# An antibody Fv against a cysteine-rich CPCC domain protein

The target is a cysteine-rich CPCC domain-containing protein from Bacteroidota, of which this sequence may be a single domain.

Target sequence: MSNKNNKKHACPCCGYYTLNDNVGHTFQLCLVCYWEDDGIQFGDPSYEGGANRVSLIQAKENFKSFGASEREFLQYVRRPLKEEN

Its site centres on strand residues Phe27, Gln28, Leu29, Tyr34 and Glu36. Around them lie helical residues, including Ile40, Phe42, Glu72 and Phe73, and loops bearing Asn20 to Thr26 and Tyr47 to Arg53.

Starting antibody: VH: QVQLLESGGKLVKPGGSLRLSCAASGFNIIRYAMIWIRQAPGKGLEWISYISISGSSQIYADSLMGRFTISRDNAKNSLYLQMNSLRTEDTAVYYCARMATSNYDTSDNVSGIDHWGQGTLVTVSS VL: DIVMTQSPLSLPVTPGEPASISCRSSQSLLFNEDDSLLEWYLQKPGQSPQLLIYLGSNRASGVPDRFSGSGSGTDFTLKISRVEAEDAGVYYCMQSRQYPFTFGGGTKVEIK

The predicted pose of the binder on its target:
């Protein structure tokens, strides 16, 4: 049984438990995928050009495809920590 | 102790350019989205620009009409505002500010503009 | 742009008495069922603004419990249960529901 409730919340882009508080308006950067938690883009997943250039929908697809919200962040992302699964 | 200190405000003529700086101390700006807000003398507050944590996205109020550029230099722990084609209506105190986050550098506020600088006055007059 | 309308423009208050400030948005600020992306700031004379309330009703760190925010959607209220001399200044609401972020016009609270 995995304990995923270590006071972290799932990143809306990658799903790893990297965010510290209520997801969707934290203005926190997920270090696994480099999604910035912009409430406007969380509430409208097709919205482009907020805190992230790409929409949440596109960022999710990007992460599945190559492991970051955008290609330019591949050199900055990291693998999830054990407690973030 | 978190501090933001703006500098570079001065008297400039219409059509001129000016670069404002904001030095941060007591925290690393690399973990925060940063913003500029201005206040014309005797008037209210106007949000004017936002730069994302990564620095890859910048957002501006439409009233700026593309004349200003926000930038950050994380190595110098500093935020900048390049102002071009200045007009008399740009006369204001300019505040550097930090967006709150649930980041590991702060544990108290989870939203809002939680730290503001003291401001620097830009006067645009012939 | 979302227009933020504050009332009253000026509010003289006797020390120890309550104060109430209204903020109305031209569009809903609801983020979810419970939270609106609405903040309150106080600018004391000669000072920079400081955060009082976020998400409509949450007090920022160090803000006394005599301050409370309420409302949802388009209509918001800041209340001060017992005004003190240090509460004098201009109060601003701000929305962060839509770019650009926009402030209300301000409410000047004066201590009589």
């Amino acid at each position: 049984m995995s304990n995923k409730n270590n006071k972290k919340h799932a990143c809306p882009c990658c799903g790893y438990y990297t965010l510290n508080d209520n997801v969707g308006h934290t203005f926190q950067l997920c270090l696994v995928c480099y999604w910035e938690d912009d409430g406007i883009q969380f509430g409208d997943p097709s919205y482009e050009g907020g805190a992230n250039r790409v929409s949440l929908i596109q960022a999710k697809e990007n992460f599945k495809s190559f492991g970051a919200s955008e290609r330019e962040f591949l050199q900055y992302v990291r693998r999830p920590l054990k407690e973030e699964n | 102790q978190v501090q933001l200190l703006e500098s570079g405000g001065k008297l400039v003529k219409p059509g001129g350019s000016l670069r404002l700086s904001c030095a941060a101390s007591g925290f690393n700006i690399i973990r925060y989205a940063m913003i500029w807000i201005r206040q014309a003398p005797g008037k209210g507050l106007e949000w004017i620009s936002y730069i994302s944590i990564s620095g890859s996205s910048q957002i501006y109020a439409d009233s700026l009409m593309g004349r200003f550029t926000i930038s950050r230099d994380n190595a110098k722990n500093s935020l900048y505002l390049q102002m071009n084609s200045l007009r008399t209506e740009d006369t204001a105190v300019y505040y550097c500010a930090r967006m709150a986050t649930s980041n590991y550098d702060t544990s108290d506020n989870v939203s809002g503009i939680d730290h503001w600088g003291q401001g620097t006055l830009v006067t645009v007059s012939s | 742009d979302i227009v933020m309308t504050q009332s009253p423009l000026s509010l003289p208050v006797t020390p120890g008495e309550p104060a109430s400030i209204s903020c109305r948005s031209s569009q809903s600020l609801l983020f979810n069922e419970d939270d609106s992306l609405l903040e309150w700031y106080l600018q004391k004379p000669g000072q920079s603004p400081q955060l009082l309330i976020y998400l409509g009703s949450n007090r920022a760190s160090g803000v006394p419990d005599r301050f409370s925010g309420s409302g949802s959607g388009t209509d918001f209220t800041l209340k001060i249960s017992r005004v003190e001399a240090e509460d004098a200044g201009v109060y601003y609401c701000m929305q962060s529901r839509q770019y650009p972020f926009t402030f209300g016009g301000g409410t000047k609270v004066e201590i009589k």

Binder residues are labelled heavy or light and numbered sequentially along each chain; residues without a chain label belong to the target. All structures and outcomes come from computation, and none has been measured. Each candidate is compared with the current lead, initially the starting antibody.

## Heavy Ser56Asp + light Gln98Ile

Upon heavy Ser56Asp + light Gln98Ile, the complex is predicted to form less readily. Heavy Ser56, in CDR-H2, touches Phe73 and makes a backbone hydrogen bond to Arg53. Aspartate keeps both and adds a salt bridge to Arg53, but sits near Glu70 and Glu72, whose repulsion may outweigh that gain. Light position 98 only grazes Ile40 either way.

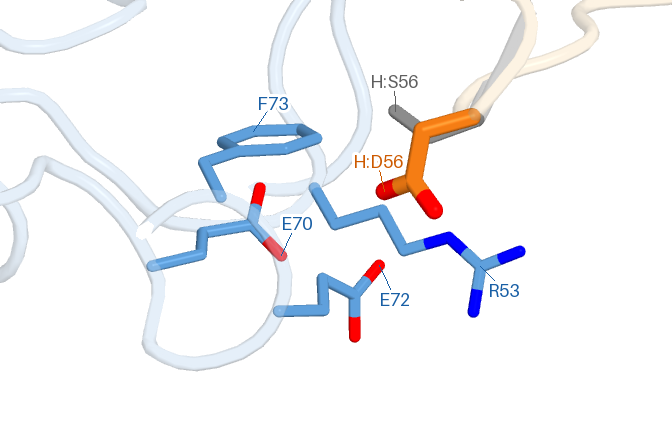
Heavy Ser56Asp beside Arg53, Glu70, Glu72 and Phe73, with the old side chain gray, the new one orange and target residues blue. Dashes in these pictures mark polar contacts in a single prediction; the text goes by what most predictions agree on, which may be fewer bonds.

## Heavy Thr101Asn + heavy Val110Glu + light Tyr99Phe

The heavy Thr101Asn + heavy Val110Glu + light Tyr99Phe variant is expected to lose much affinity. In the lead, heavy Thr101 hydrogen-bonds to the backbone of Thr26 and Phe27, heavy Val110 brushes Asp21, and light Tyr99 hydrogen-bonds to Asp38. Phenylalanine lacks the hydroxyl for that last bond, but the variant cannot be placed reliably, leaving the cause open.

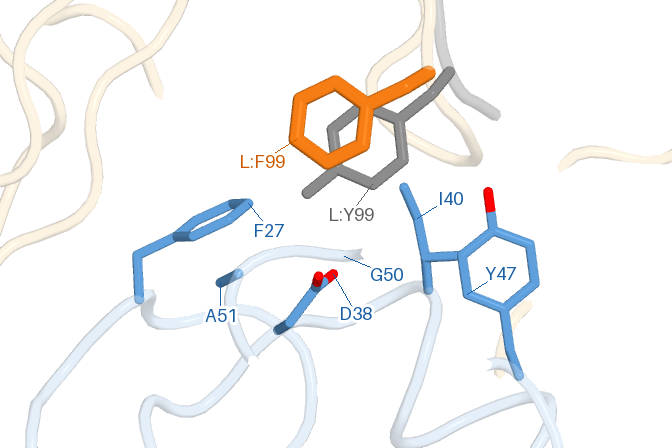
Light Tyr99Phe near Asp38, Ile40, Tyr47 and Gly50.

## Heavy Ile53Phe + heavy Thr101Tyr

For heavy Ile53Phe + heavy Thr101Tyr, the computed verdict on binding is much worse. Heavy Ile53 normally rests against Gln28, Leu29 and Glu36, while heavy Thr101 lies close to the target backbone. Aromatic rings may be too bulky at either place, although no dependable structure emerges to show it.

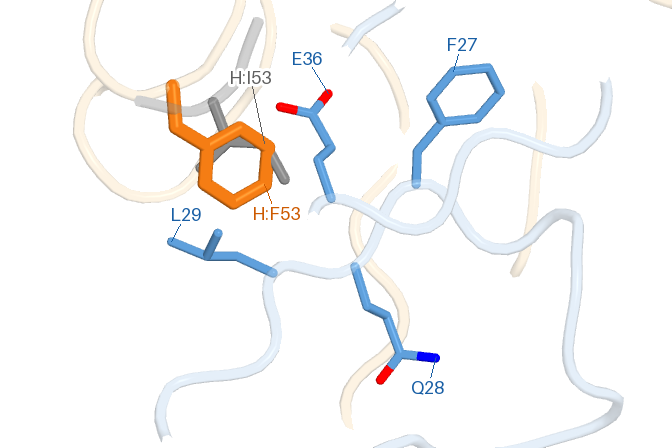
Heavy Ile53Phe near Phe27, Gln28, Leu29 and Glu36.

## Heavy Ser56Arg + heavy Asn103Asp

With heavy Ser56Arg + heavy Asn103Asp, modelled binding is stronger than that of the current lead. Arginine retains the serine's contacts and forms salt bridges with Glu70 and Glu72, despite the like charge of nearby Arg53. Together with the aspartate result, this suggests that the acidic pair sets the charge preference here. Heavy Asp103 makes only marginal contacts, though its contribution is not isolated. Both mutations are carried forward.

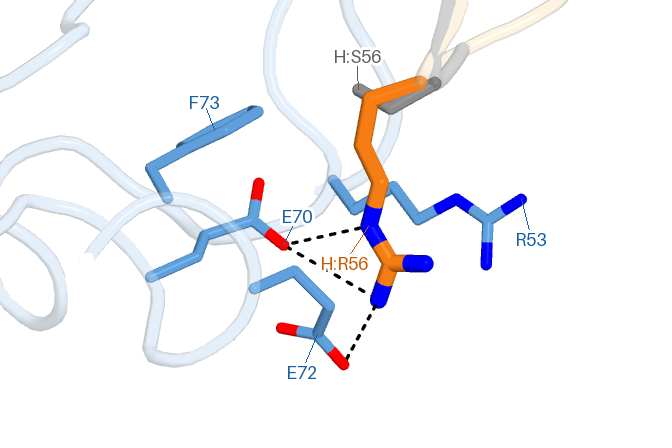
Heavy Ser56Arg with Arg53, Glu70, Glu72 and Phe73.

## Heavy Ile59Ala + light Asp34Tyr

Upon heavy Ile59Ala + light Asp34Tyr, the complex is predicted to form far less readily. Heavy Ile59 covers Gly50, and alanine may be too short to reach it. Light Asp34 has no persistent target contact to lose, but without a trustworthy model neither mutation can be excluded.

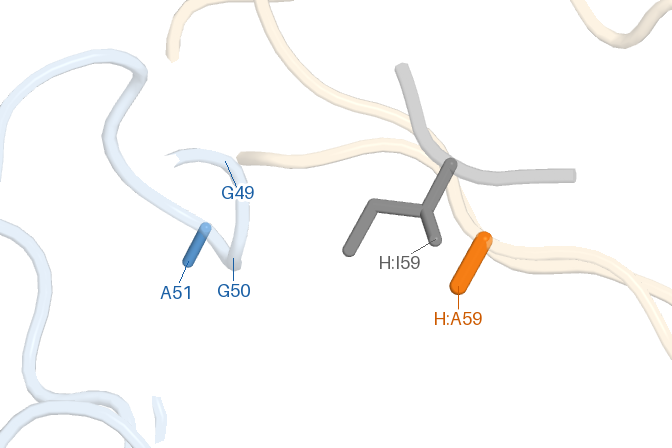
Heavy Ile59Ala opposite Gly49, Gly50 and Ala51.

## Light Asp35Tyr + light Ser96Asp + light Gln98Lys

The light Asp35Tyr + light Ser96Asp + light Gln98Lys variant is expected to keep roughly the lead's affinity. Light Tyr35 gains a faint contact with Asn22, and light positions 96 and 98 still only skim the surface around Ile40. Such peripheral placement probably explains the tolerance. The lead is unchanged.

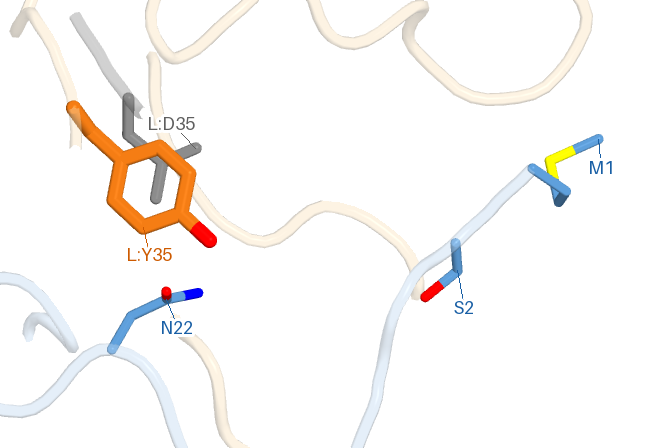
Light Asp35Tyr near Met1, Ser2 and Asn22.

## Light Phe31Asn + light Arg97His

Light Phe31Asn + light Arg97His worsens predicted binding. The CDR-L1 phenylalanine spreads over Gly24, His25, Gly39 and Phe42, whereas asparagine offers a hydrogen bond to the Gly24 backbone. That bond seems poor compensation for a broad nonpolar contact, even with light Glu33 now meeting Phe42. Light position 97 remains at the fringe of Ile40.

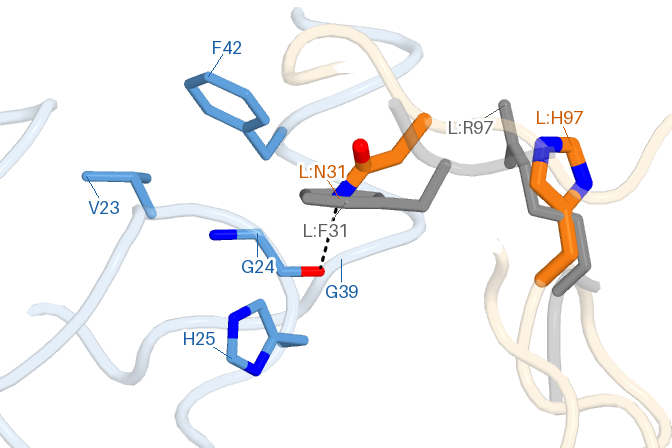
Light Phe31Asn + light Arg97His, with Gly24, His25, Gly39 and Phe42.

## Heavy Ile53Leu + heavy Thr101Asp + light Asp35Thr

With heavy Ile53Leu + heavy Thr101Asp + light Asp35Thr, modelled binding is far weaker than the lead's, and the binding mode is uncertain. Both heavy mutations remove a β-branched side chain from the strand surface, and aspartate brings a charge beside Phe27. Either could spoil the fit. Light Asp35, which does not steadily touch the target, is a less likely cause.

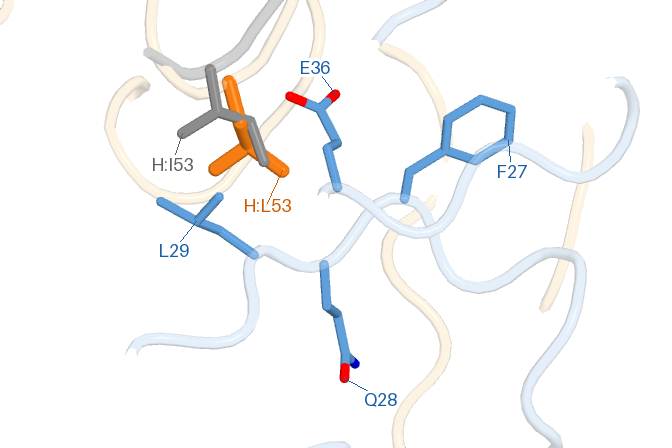
Heavy Ile53Leu beside Phe27, Gln28, Leu29 and Glu36.

## Heavy Ser54Pro + heavy Met99Gln + heavy Ser107Asn

Upon heavy Ser54Pro + heavy Met99Gln + heavy Ser107Asn, the complex is predicted to form more readily. Heavy Ser54 reaches only Phe73, while proline also meets Leu29 and Tyr34. Its nonpolar ring suits this hydrophobic cluster and may stiffen CDR-H2. Heavy Gln99 preserves the contact with Phe27, heavy Asn107 grazes Asn3, and light Phe101 now engages Ile40. The credit cannot be divided, and all three mutations enter the lead.

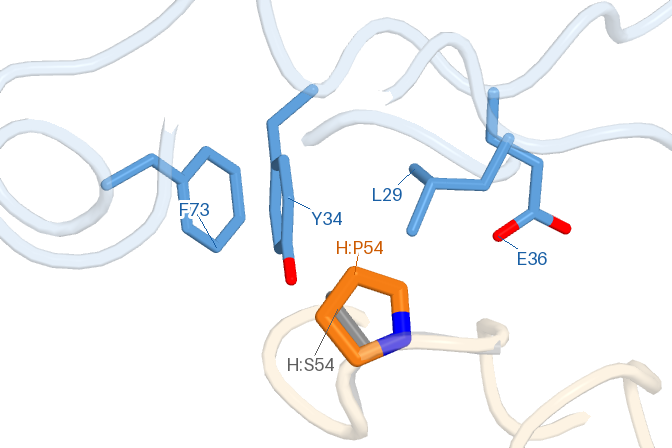
Heavy Ser54Pro with Leu29, Tyr34, Glu36 and Phe73.

## Heavy Ile59Phe + heavy Asp105Tyr

The heavy Ile59Phe + heavy Asp105Tyr variant is expected to lose considerable affinity. Phenylalanine does not maintain the Gly50 contact, and heavy position 105 stays clear of the target. Heavy Ile53 also loses Gln28, and heavy Arg56 its bridge to Glu70. Since both smaller and larger replacements accompany losses, heavy position 59 may need a closely matched size.

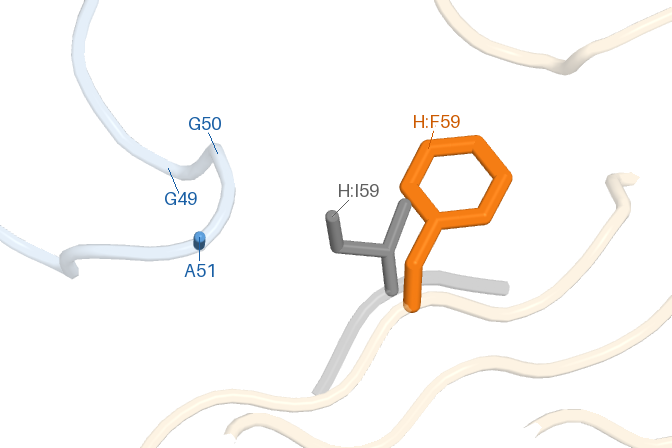
Heavy Ile59Phe near Gly49, Gly50 and Ala51.

## Light Arg97Gln + light Tyr99Phe

For light Arg97Gln + light Tyr99Phe, the computed verdict is a large decline in binding. Light Tyr99, in CDR-L3, hydrogen-bonds to Asp38 and lies against Ile40, Tyr47 and Gly50. Phenylalanine retains only Ile40 and Gly50, and light Phe101 loses Ile40. The hydroxyl probably anchors the ring, though light position 97 could matter despite its slight contact.

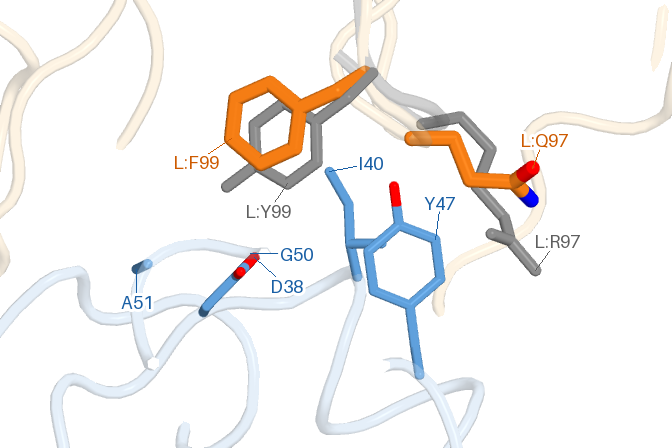
Light Tyr99Phe + light Arg97Gln, with Asp38, Ile40, Tyr47 and Gly50.

## Heavy Ser57Leu + heavy Ser102Tyr

With heavy Ser57Leu + heavy Ser102Tyr, modelled binding is much weaker than the lead's. Heavy Ser57 hydrogen-bonds to the Gly50 backbone, which a leucine side chain cannot do. Heavy Ser102 sits snugly against Thr26 and makes backbone hydrogen bonds with it and Asn20, so tyrosine may crowd the site. The variant's own contacts are unresolved.

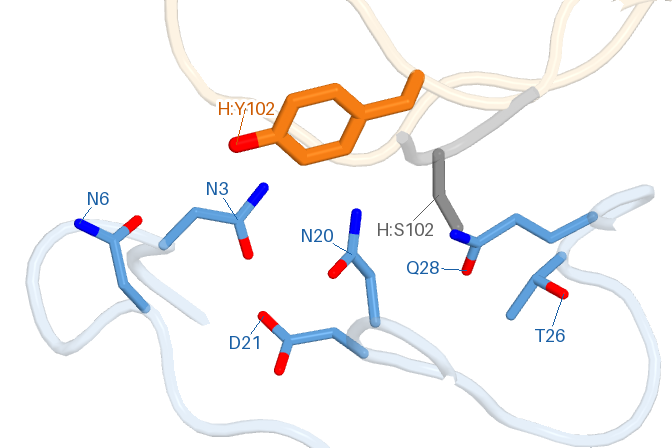
Heavy Ser102Tyr laid onto the earlier design's pose, near Asn20, Asp21, Thr26 and Gln28.

## Heavy Thr101Ile + heavy Thr106Ile

Upon heavy Thr101Ile + heavy Thr106Ile, the complex is predicted to form about as readily. Heavy Ile101 gives up threonine's hydrogen bonds but stays against Phe27, and heavy position 106 loses its backbone bond to Asn3. New contacts from heavy Tyr104 to Asn20 and Asp21 may compensate. Unlike asparagine, tyrosine and aspartate, isoleucine shares threonine's β-branch, suggesting that shape matters more than the hydroxyl at heavy position 101. The lead stays as it is.

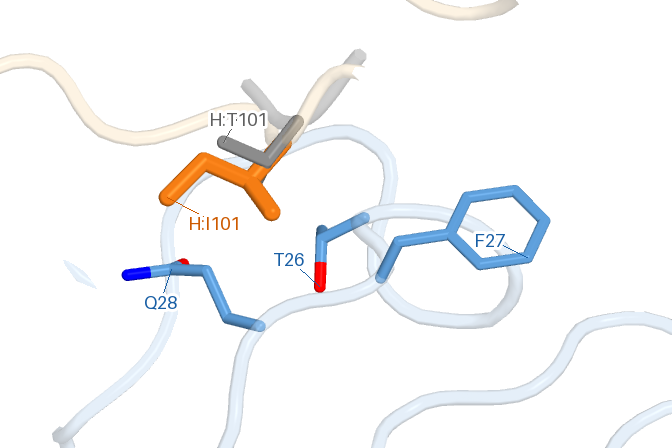
Heavy Thr101Ile beside Thr26, Phe27 and Gln28.

## Heavy Ser57Pro + light Ser96Asn

The heavy Ser57Pro + light Ser96Asn variant is expected to lose much of the lead's affinity. Proline still touches Ala51 and Asn52 but forfeits the hydrogen bond to Gly50. Neighbouring heavy Arg56 loses Phe73 and its backbone bond to Arg53, suggesting a disturbed loop. Light position 96 remains marginal.

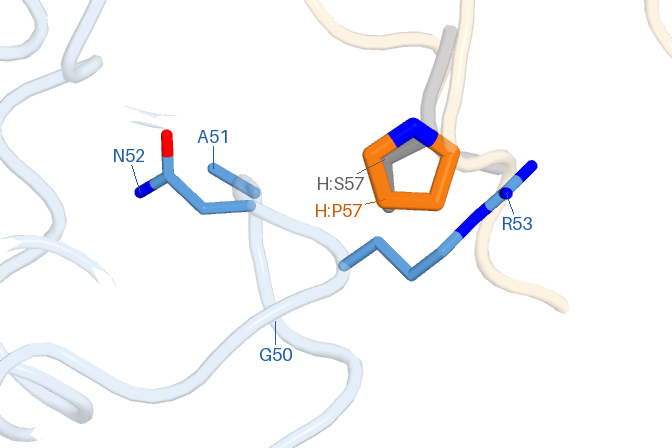
Heavy Ser57Pro with Gly50, Ala51, Asn52 and Arg53.

## Heavy Tyr50Ser + light Arg97Ala

Heavy Tyr50Ser + light Arg97Ala sharply worsens predicted binding, and no convincing placement is found. Heavy Tyr50 hydrogen-bonds to Glu36 and leans on Ala51; serine is probably too short for either role. Light Arg97 has little target contact, yet each of its replacements accompanies a loss, so an indirect role remains possible.

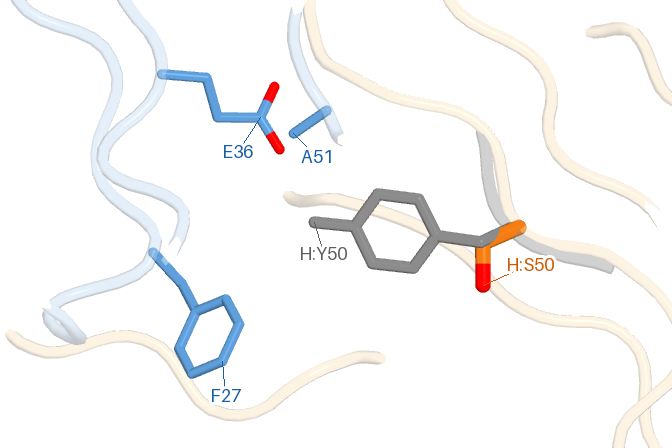
Heavy Tyr50Ser laid onto the earlier design's pose, near Phe27, Glu36 and Ala51.

## Heavy Pro54Arg + heavy Ser57Ala + light Tyr99Ala

With heavy Pro54Arg + heavy Ser57Ala + light Tyr99Ala, modelled binding falls far below the lead's. Arginine replaces the ring facing the Leu29 cluster, and the alanines remove the groups that hydrogen-bond to Gly50 and Asp38. The resulting structure is too uncertain to rank these effects.

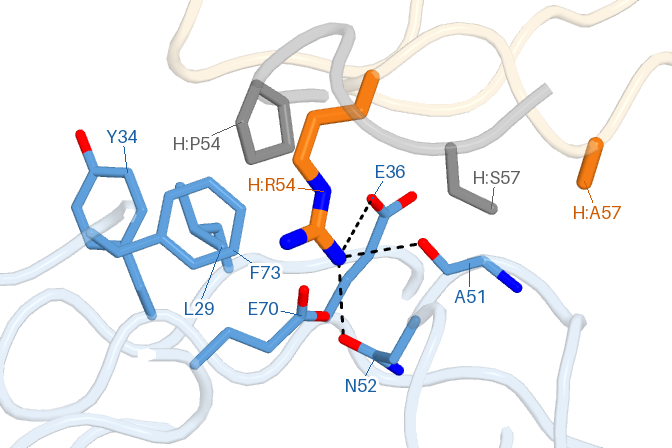
Heavy Pro54Arg + heavy Ser57Ala near Leu29, Tyr34, Ala51, Asn52 and Phe73.

## Heavy Pro54Gly + heavy Ser102Pro + heavy Ser111Pro

Upon heavy Pro54Gly + heavy Ser102Pro + heavy Ser111Pro, the complex is predicted to form much less readily. Glycine loses Leu29 and Tyr34 and only brushes Phe73. Heavy Pro102, lacking an amide hydrogen, still touches Asn20 and Thr26 but no longer hydrogen-bonds to them, and heavy Thr101 loses its bond to Thr26. Heavy position 111 stays peripheral. Lost packing and lost backbone pairing may both contribute.

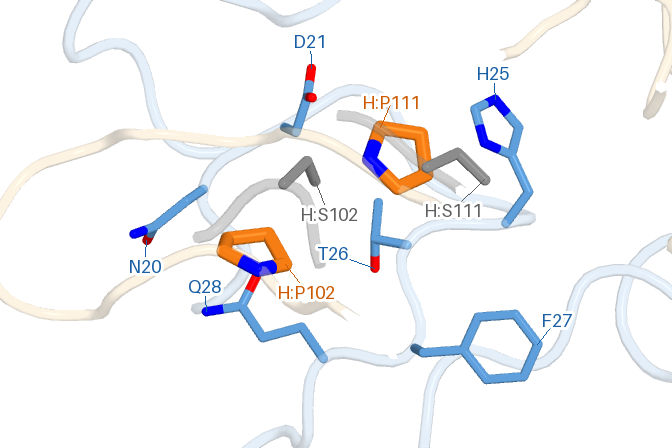
Heavy Ser102Pro + heavy Ser111Pro near Asn20, His25, Thr26, Phe27 and Gln28.

## The final design and the target's preferences

The best design overall carries heavy Ser54Pro + Ser56Arg + Met99Gln + Asn103Asp + Ser107Asn, with the light chain unchanged. It is predicted to bind far better than the starting antibody, through a confidently modelled interface in which heavy Asp103 also hydrogen-bonds to Gln28.

Final antibody: VH: QVQLLESGGKLVKPGGSLRLSCAASGFNIIRYAMIWIRQAPGKGLEWISYISIPGRSQIYADSLMGRFTISRDNAKNSLYLQMNSLRTEDTAVYYCARQATSDYDTNDNVSGIDHWGQGTLVTVSS VL: DIVMTQSPLSLPVTPGEPASISCRSSQSLLFNEDDSLLEWYLQKPGQSPQLLIYLGSNRASGVPDRFSGSGSGTDFTLKISRVEAEDAGVYYCMQSRQYPFTFGGGTKVEIK

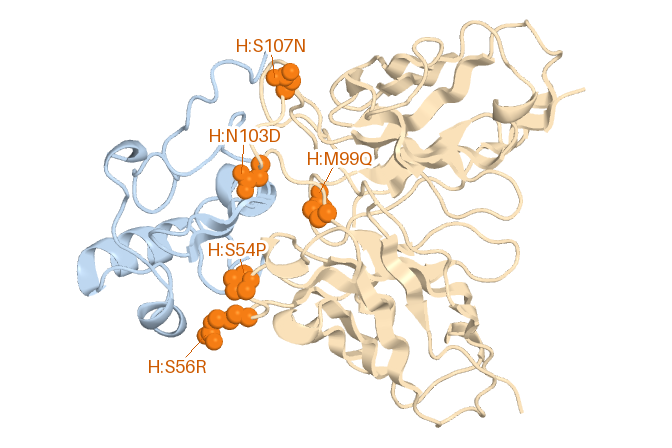
The final complex, with the target pale blue, the binder pale orange and side chains that differ from the start as orange spheres.

Because mutations always come in groups, preferences at single positions are inferences. In CDR-H2, the predictions favor heavy Tyr50 reaching Glu36, heavy Ile53 on the strands and heavy Pro54 against the hydrophobic cluster. They also favor a long cation at heavy 56 for Glu70 and Glu72, a small hydroxyl at heavy 57 and isoleucine at heavy 59 over Gly50.

In CDR-H3, they favor a β-branched residue at heavy 101 and a small one at heavy 102 that preserves backbone pairing. The light chain contributes an aromatic ring at 31, against His25 and Phe42, and tyrosine at 99 for Asp38. Light positions 35, 96 and 98 appear more permissive.

The predictions disfavor an acid at heavy 56, aromatic bulk at heavy 53, 59, 101 or 102, proline at heavy 57 or 102, and loss of the hydroxyl at heavy 57 or light 99.